# Recognising a mixed helix-and-loop surface on FtsK with a nanobody

## The target surface

The target was FtsK from *Sphingobium*, a DNA translocase of the family that helps bacteria move chromosomal DNA during cell division; the chain used may be only one of its domains. The binder was a nanobody. Every structure and binding effect described here was computed, and none was measured. Numbering runs sequentially along each chain.

Target sequence: MYEGHDGRPEPSRPAPAPTADDAERFTAALSLVVDHQNASTSWLQRQMRIGYNSAQRLIEELERKGVVGPPNHIGKRDVLISAGGQPAIAIATA

Starting nanobody: QVQLVETGGGLVQAGGSLRLSCAASGNIFDILIMGWFRQAPGKQRELVAAILVNGRTYYADSVKGRFTISRDNTKGSVYLQMNSLKPEDTAVYYCAASENFNIEDGRYYWGRGTQVTVSS

Modelled complex:
Amino acid sequence: MYEGHDGRPEPSRPAPAPTADDAERFTAALSLVVDHQNASTSWLQRQMRIGYNSAQRLIEELERKGVVGPPNHIGKRDVLISAGGQPAIAIATA
Amino acid sequence: QVQLVETGGGLVQAGGSLRLSCAASGNIFDILIMGWFRQAPGKQRELVAAILVNGRTYYADSVKGRFTISRDNTKGSVYLQMNSLKPEDTAVYYCAASENFNIEDGRYYWGRGTQVTVSS
Repeated sequence: MYEGHDGRPEPSRPAPAPTADDAERFTAALSLVVDHQNASTSWLQRQMRIGYNSAQRLIEELERKGVVGPPNHIGKRDVLISAGGQPAIAIATA
Repeated sequence: QVQLVETGGGLVQAGGSLRLSCAASGNIFDILIMGWFRQAPGKQRELVAAILVNGRTYYADSVKGRFTISRDNTKGSVYLQMNSLKPEDTAVYYCAASENFNIEDGRYYWGRGTQVTVSS
């Protein structure tokens, strides 16, 4: 389900750009995952009171953006940004 | 794509203050990090301050307690309040934005920079 996207296709249109509501939802997910150091989809689903598929899409976007790692052999993901850490910002100075 | 425009630079006496502003335009809702870098003559560009989309901030040690970064996600703007300026703060200040924490996949957008000169 495309929450925050125009659900009506049109000929030859590109994928819809994220909206402000999509950004707010992503920001909430980012804060929850980083502050609690927990990348579990089902945990995030419960914290945000959203559907499982919505929580999974948020976790996948967090992975794409470098906040969480890929799932390991048991499906667990590392949180790559510490609650007080600076890895991406330190890299930006290079 | 995103474009960044800095304003607020200038000449100021030591001990004075300046406020830098940076306006982002374009696809701003993908931006996760905004920040300020500076480059003094003969030196490498260095991070001054950064702010994540959730408001978390990071500062270089040399500016902690003197500089404050803030962000308006709805406008796509970032600000740097610079207090207690010293001659060693003299540099070109660049606004920067990134969509990604990964260095290998990160796209960084840079402004053209604004000169800050702090005189004795």

The site posed a mixed chemical problem. One part is helical and largely greasy, with target residues Ala20, Ala23, Phe26 and Leu30. Beside it lies a charged patch of Glu61, Glu63, Arg64 and Lys65. The third part is a loop from Ile81 to Ala92, rich in glycine, alanine and proline, where small side chains leave much of the backbone open to hydrogen bonding. A binder therefore has to cover greasy surface, satisfy charges and pair with exposed backbone all at once.

In the starting model, CDR1 lay on the helices and CDR2 reached both the helix and the loop. CDR3 ran from Lys65 along the loop.

## CDR1 against the helices

The first round changed phenylalanine 29 to tyrosine and leucine 32 to isoleucine. Phe29 had packed on target Thr19, Ala20 and Ala23, and Leu32 on Phe26 and Lys65. Predicted effect on the binder's hold on the target: tighter, by a plain margin. Both changes were carried forward. Tyr29 kept the old contacts and added Pro18, while Ile32 added Leu30. The wider greasy contact may have helped, but the two changes were not separated.

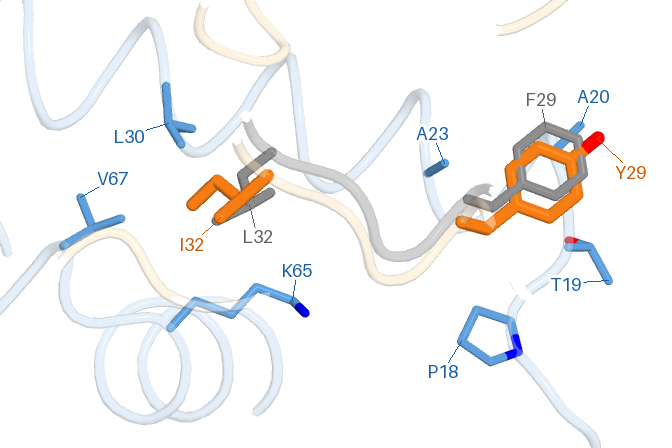
Close-up of phenylalanine 29 to tyrosine and leucine 32 to isoleucine, with the old side chains in gray, the new ones in orange and target residues including Pro18, Ala20, Ala23 and Leu30 in blue. Here and below, any dashes link polar atoms that lie close in one sampled model; the description keeps to bonds found in a majority of the models.

The next round changed tyrosine 29 to threonine and leucine 52 to histidine. Tyr29 covered Pro18, Thr19, Ala20 and Ala23; Leu52, in CDR2, made only slight contact with Leu30 and Ile81. One would expect this double variant, compared with the parent sequence, to bind the target far more weakly. It was not kept. The model gave no reliable placement, so no new contacts can be described. Threonine has no aromatic ring to cover the helix, a likely part of the loss, though the histidine may have contributed.

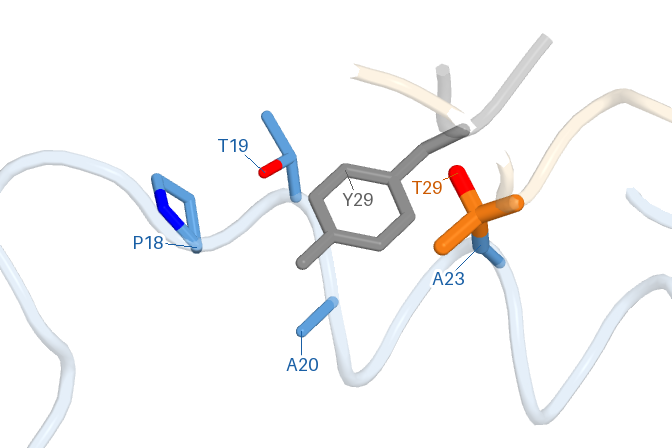
Close-up of tyrosine 29 to threonine, with target residues Pro18, Thr19, Ala20 and Ala23.

## CDR2 and CDR3 at positions 53 and 103

This round changed valine 53 to tyrosine and isoleucine 103 to arginine. Val53 lightly touched Thr27 and Leu30 on the target's helix, and Ile103 packed on Ile89 and Ala90 in its loop. The predicted binding outcome, with the parent sequence as the point of comparison, was a large loss, and neither change was kept. Again the pose was too uncertain to yield contacts. Placing a charged arginine against isoleucine and alanine was probably unfavorable, but the share due to Tyr53 is unknown.

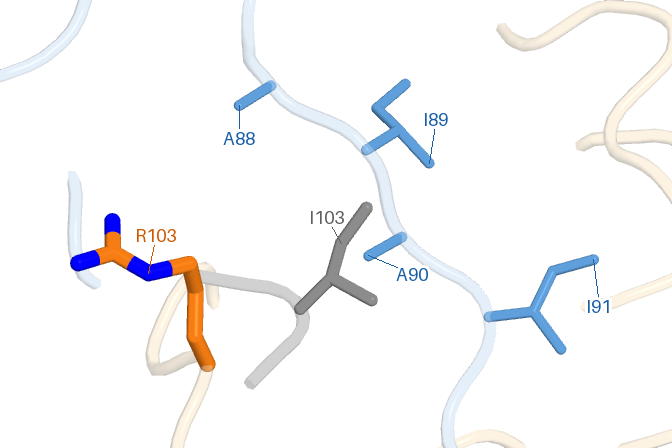
Close-up of isoleucine 103 to arginine, the variant laid onto the earlier design's pose, with target residues Ala88, Ile89, Ala90 and Ile91.

## Position 32 and the middle of CDR3

Isoleucine 32 was then changed to valine. Ile32 packed on target Phe26, Leu30 and Lys65. Predicted effect on the binder's hold on the target: neither tighter nor looser, to within a small difference. The parent sequence kept isoleucine. Val32 no longer reached Leu30, but Phe101 now packed there and on Lys65, while giving up Pro87. The backbone of Glu99 also gained a hydrogen bond to Lys65. These shifts may have compensated for the shorter side chain.

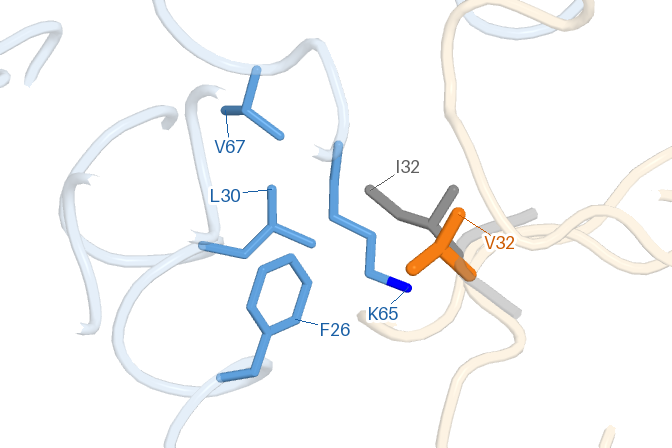
Close-up of isoleucine 32 to valine, with target residues Phe26, Leu30, Lys65 and Val67.

The following round changed phenylalanine 101 to tyrosine. Phe101 packed on target Ile81 and Pro87, and its backbone was hydrogen-bonded to that of Lys65. One would expect the tyrosine variant, compared with the parent sequence, to bind the target more tightly, and it became the new parent. All those contacts stayed, and the tyrosine side chain added hydrogen bonds to the backbone of Gln86 and Ala88. The added hydroxyl, meeting exposed loop backbone, is the likely source of the gain.

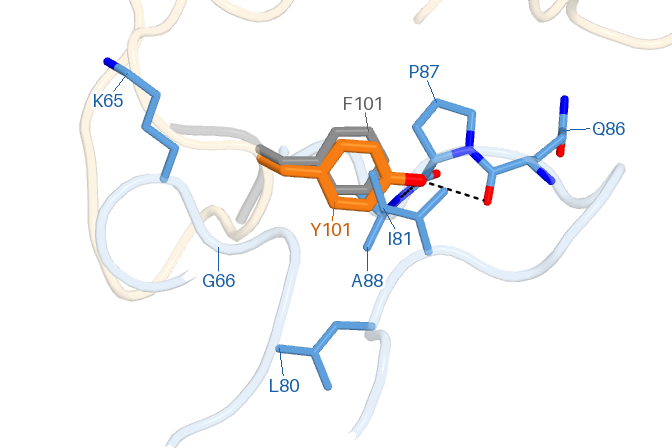
Close-up of phenylalanine 101 to tyrosine, with target residues including Lys65, Ile81, Gln86, Pro87 and Ala88.

The next pair changed asparagine 100 to tyrosine and tyrosine 101 to valine. Asn100 packed on Lys65, and its side chain hydrogen-bonded to the backbone of Arg64; Tyr101 made the contacts just described. The predicted binding outcome, with the parent sequence as the point of comparison, was roughly a wash, and neither change was kept. Tyr100 packed on Arg64 and Lys65 and hydrogen-bonded to Arg64. Val101 kept its backbone pairing with Lys65 but packed on Gly66 and Val67, without the side-chain hydrogen bonds. Gains at 100 may have offset losses at 101, though nothing here tested them apart.

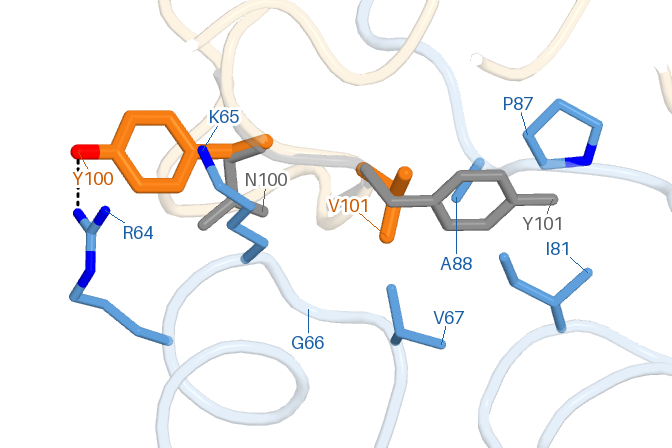
Close-up of tyrosine 101 to valine and asparagine 100 to tyrosine, with target residues including Arg64, Lys65, Val67, Ile81 and Pro87.

## The charged patch and the loop edge

Aspartate 30, in CDR1, was changed to tryptophan. Asp30 formed a salt bridge with target Lys65 and a backbone hydrogen bond to the same residue, though it also sat near the like charge of Glu61. Predicted effect on the binder's hold on the target: looser, by a plain margin. Aspartate stayed. Trp30 packed on Pro18 and kept the backbone hydrogen bond, but the salt bridge was gone. A large, mostly greasy side chain probably suits this charged patch poorly.

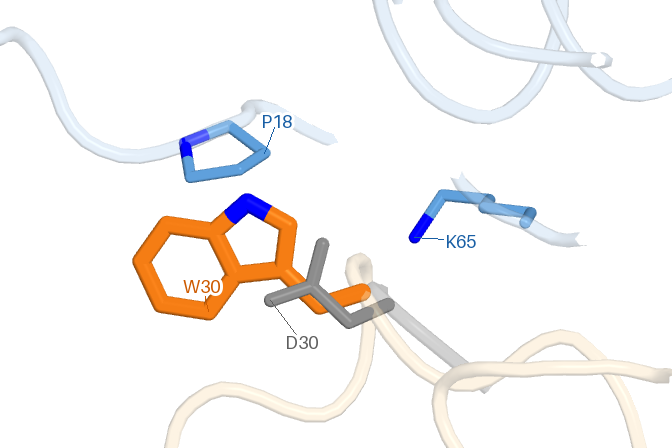
Close-up of aspartate 30 to tryptophan, with target residues Pro18 and Lys65.

Tyrosine 58, in CDR2, was changed to leucine. Tyr58 packed on target Gly85, Gln86 and Pro87, and its side chain hydrogen-bonded to the backbone of Gly85. One would expect the leucine variant, compared with the parent sequence, to bind the target more weakly, so tyrosine was retained. Leu58 still packed on Gln86 and Pro87 and added Ile89. It could not replace the hydrogen bond, which probably mattered more than the extra greasy contact.

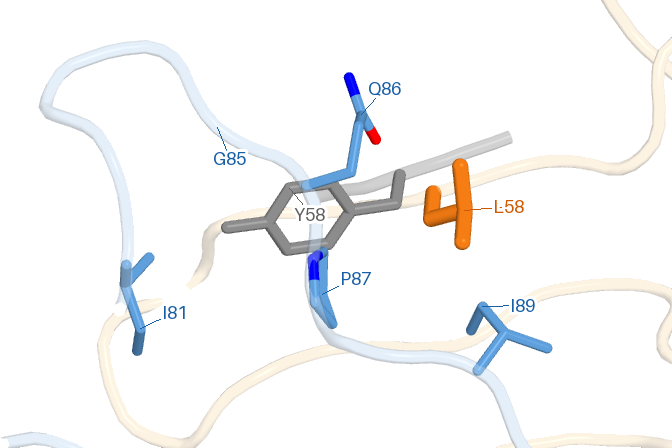
Close-up of tyrosine 58 to leucine, with target residues Ile81, Gly85, Gln86, Pro87 and Ile89.

## Positions 33, 100 and 103

The next round changed isoleucine 33 to leucine and asparagine 100 to arginine. Ile33 packed on target Pro87; Asn100 packed on Lys65 and hydrogen-bonded through its side chain to the backbone of Arg64. The predicted binding outcome, with the parent sequence as the point of comparison, was a plain gain, and both changes were carried forward. Leu33 only grazed Ile89, Arg100 repeated the contacts of Asn100, and Tyr101 lost its hydrogen bond to Gln86. The contacts do not explain the gain, nor show which change supplied it.

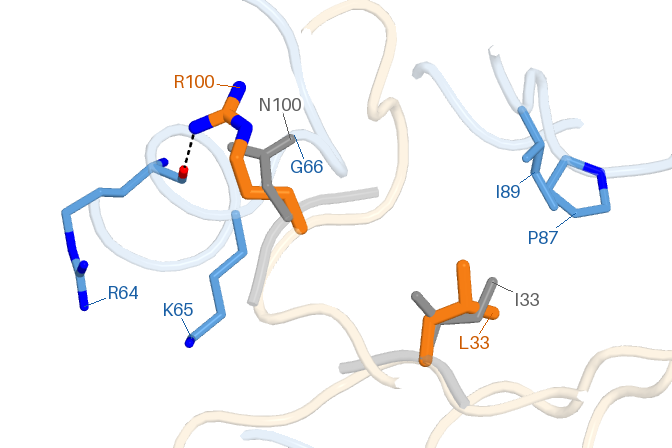
Close-up of asparagine 100 to arginine and isoleucine 33 to leucine, with target residues Arg64, Lys65, Gly66, Pro87 and Ile89.

Isoleucine 103 was then changed to phenylalanine. Ile103 by this point made only light contact with target Ala88, Ile89 and Ala90. Predicted effect on the binder's hold on the target: tighter, by a large margin. Phenylalanine joined the parent sequence. Phe103 packed firmly on Ile89, and its backbone paired with that of Ala90 and Ala92. Nearby, Asn102 and Glu104 now packed on Ala90, and Arg56 on Pro87. The larger aromatic side chain probably covered the greasy loop better and helped to seat CDR3 along it.

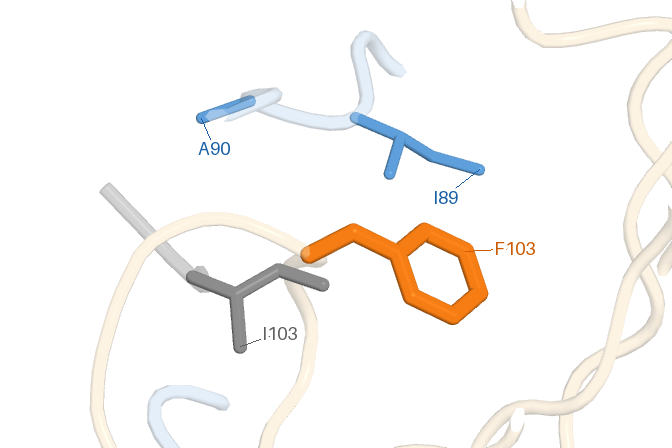
Close-up of isoleucine 103 to phenylalanine, the old binder laid onto the new pose, with target residues Ile89 and Ala90.

## The base of CDR2 and the flanks of CDR3

This round changed alanine 50 to serine and valine 53 to leucine. Ala50 lightly touched target Ile89, and Val53 packed on Thr27. One would expect this double variant, compared with the parent sequence, to bind the target far more weakly, and it was set aside. The binder shifted: Leu53 packed on Phe26, Ser50 grazed Pro87, and Tyr29 lost Thr19, Ala20 and Ala23. That lost helix contact may account for much of the drop, but the two changes cannot be told apart.

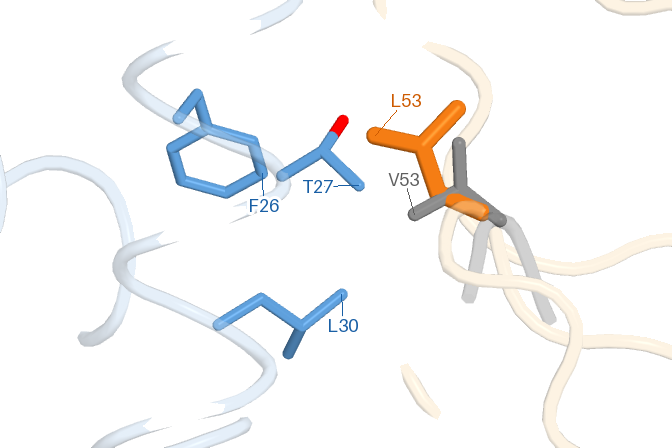
Close-up of valine 53 to leucine, with target residues Phe26, Thr27 and Leu30.

Arginine 100 was changed to glutamate. Arg100 packed on target Lys65, with its side chain hydrogen-bonded to the backbone of Arg64. The predicted binding outcome, with the parent sequence as the point of comparison, was a plain loss, and arginine remained. Glu100 still packed on Lys65 but lost the hydrogen bond. Asn54 also lost its hydrogen bond to Ser31, and Glu104 its packing on Ala90 and Ile91. Opposite charge beside Lys65 evidently did not make up for these losses in the model.

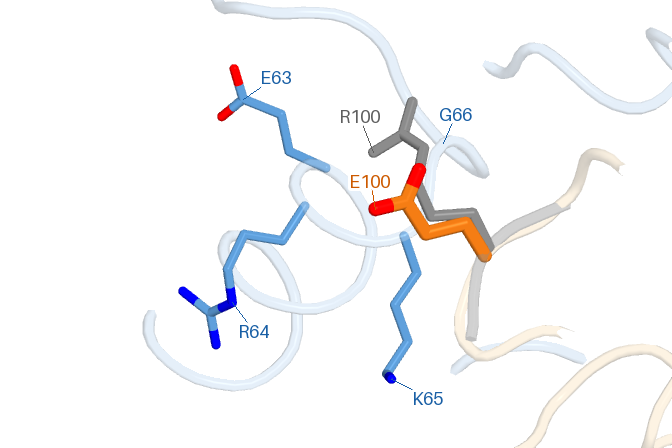
Close-up of arginine 100 to glutamate, with target residues Glu63, Arg64, Lys65 and Gly66.

Asparagine 102 was changed to leucine. Asn102 packed on target Ala90. Predicted effect on the binder's hold on the target: looser, by a large margin. Asparagine was kept. Leu102 only grazed Ala88, while Arg56 lost Pro87, Tyr101 lost Ile89 and Glu104 lost Ala90. The greasier side chain seems to have disturbed its neighbors, though these contacts alone do not fully explain so large a drop.

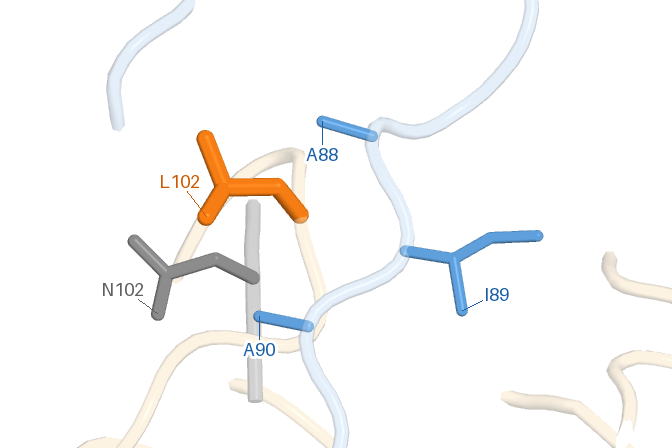
Close-up of asparagine 102 to leucine, with target residues Ala88, Ile89 and Ala90.

## The outer side of CDR1 and CDR2

This round changed aspartate 30 to serine and threonine 57 to alanine. Asp30 packed on target Pro18, bridged to Lys65, held a backbone hydrogen bond there and sat near Glu61; Thr57 barely met Gln86. One would expect this double variant, compared with the parent sequence, to bind the target about as tightly. It was not carried forward. Ser30 kept only the backbone hydrogen bond, and Ala57 still made just slight contact. Losing the salt bridge may have been balanced by relief from the like charge of Glu61.

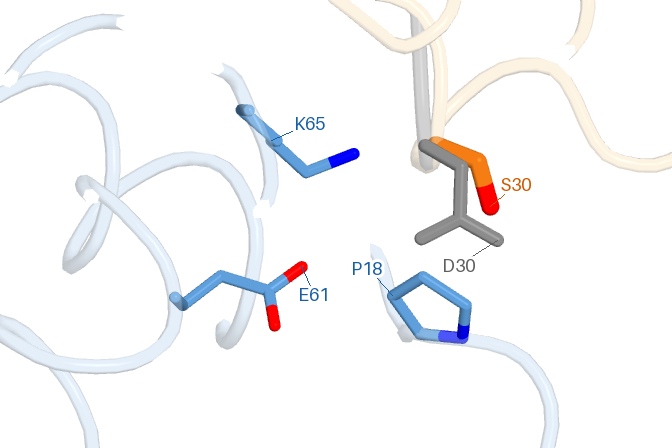
Close-up of aspartate 30 to serine, with target residues Pro18, Glu61 and Lys65.

Leucine 52 was changed to alanine and tyrosine 59 to asparagine. Leu52 packed on target Leu30, and the backbone of Tyr59 hydrogen-bonded to Gln86. The predicted binding outcome, with the parent sequence as the point of comparison, was a plain loss, and both original residues stayed. Neither replacement held a steady contact, and Tyr29 again lost Thr19, Ala20 and Ala23. Alanine was probably too small to reach Leu30, but the round does not isolate its effect.

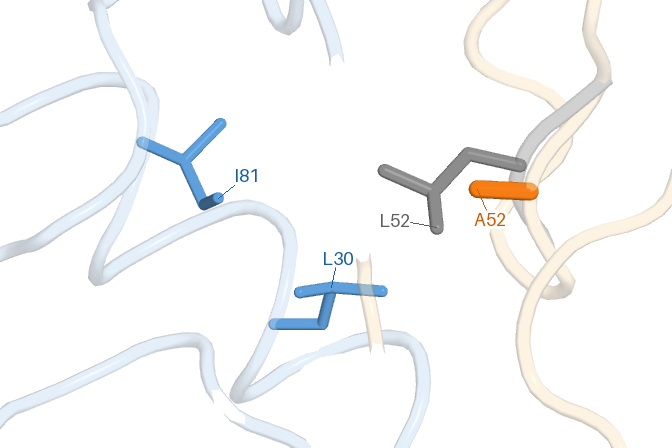
Close-up of leucine 52 to alanine, with target residues Leu30 and Ile81.

Tyrosine 59 was changed to isoleucine. Its backbone had supplied the hydrogen bond to target Gln86. Predicted effect on the binder's hold on the target: looser, by a plain margin. Tyrosine stayed. Ile59 only brushed Gln86, and the hydrogen bond was gone. Its loss is a plausible reason for the weaker result, even though the bond came from the backbone rather than the side chain that was changed.

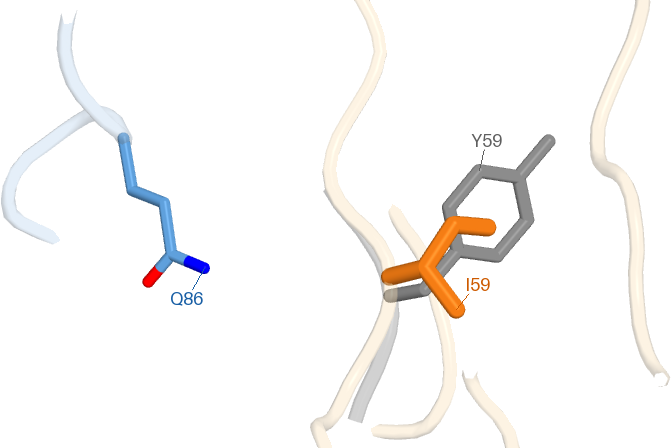
Close-up of tyrosine 59 to isoleucine, with target residue Gln86.

## The final design

The best design overall was the parent sequence as it stood after isoleucine 103 became phenylalanine. It carried Tyr29, Ile32, Leu33, Arg100, Tyr101 and Phe103, and was predicted to bind far better than the starting nanobody.

Final nanobody: QVQLVETGGGLVQAGGSLRLSCAASGNIYDIILMGWFRQAPGKQRELVAAILVNGRTYYADSVKGRFTISRDNTKGSVYLQMNSLKPEDTAVYYCAASERYNFEDGRYYWGRGTQVTVSS

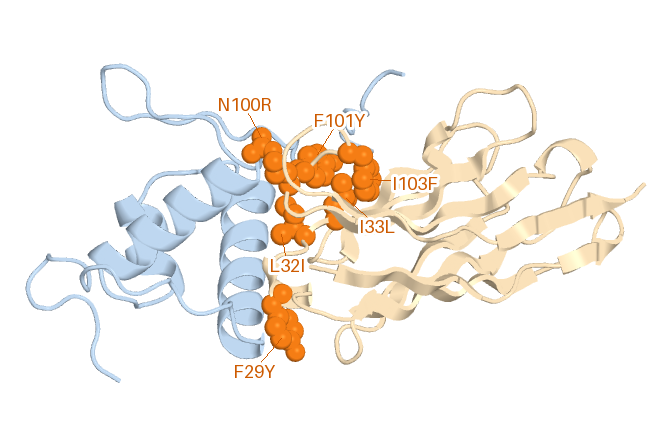
The whole final complex, with the target in pale blue, the binder in pale orange and the side chains that differ from the start shown as orange spheres.

## What this target wants from a binder

The predictions favor an aromatic residue at binder position 103, set against target Ile89 with the CDR3 backbone paired along Ala90 and Ala92. This is the clearest lesson, because phenylalanine was tested alone. Arginine there fell in a failed pair, so the case against charge is weaker.

At position 101, they favor tyrosine, which covers the loop and bonds to its exposed backbone. Position 58 also favored tyrosine over leucine. At 100, arginine was favored over glutamate; its advantage over asparagine was seen only alongside leucine 33. Asparagine is best kept at 102, where leucine was strongly disfavored.

On the helices, an aromatic residue at 29 appears useful, with tyrosine the choice carried forward, although both tests there included a second change. Position 32 needs a modest greasy side chain, and isoleucine and valine were nearly equivalent. At 30, a small polar or acidic residue looks acceptable, while bulky tryptophan does not.

In CDR2, the predictions favor keeping tyrosine 59. Leucine 52 and valine 53 also look worth keeping, though every change to them was made in company. Above all, the modelled site rewards greasy cover where the target is greasy, and polar groups where its backbone is exposed.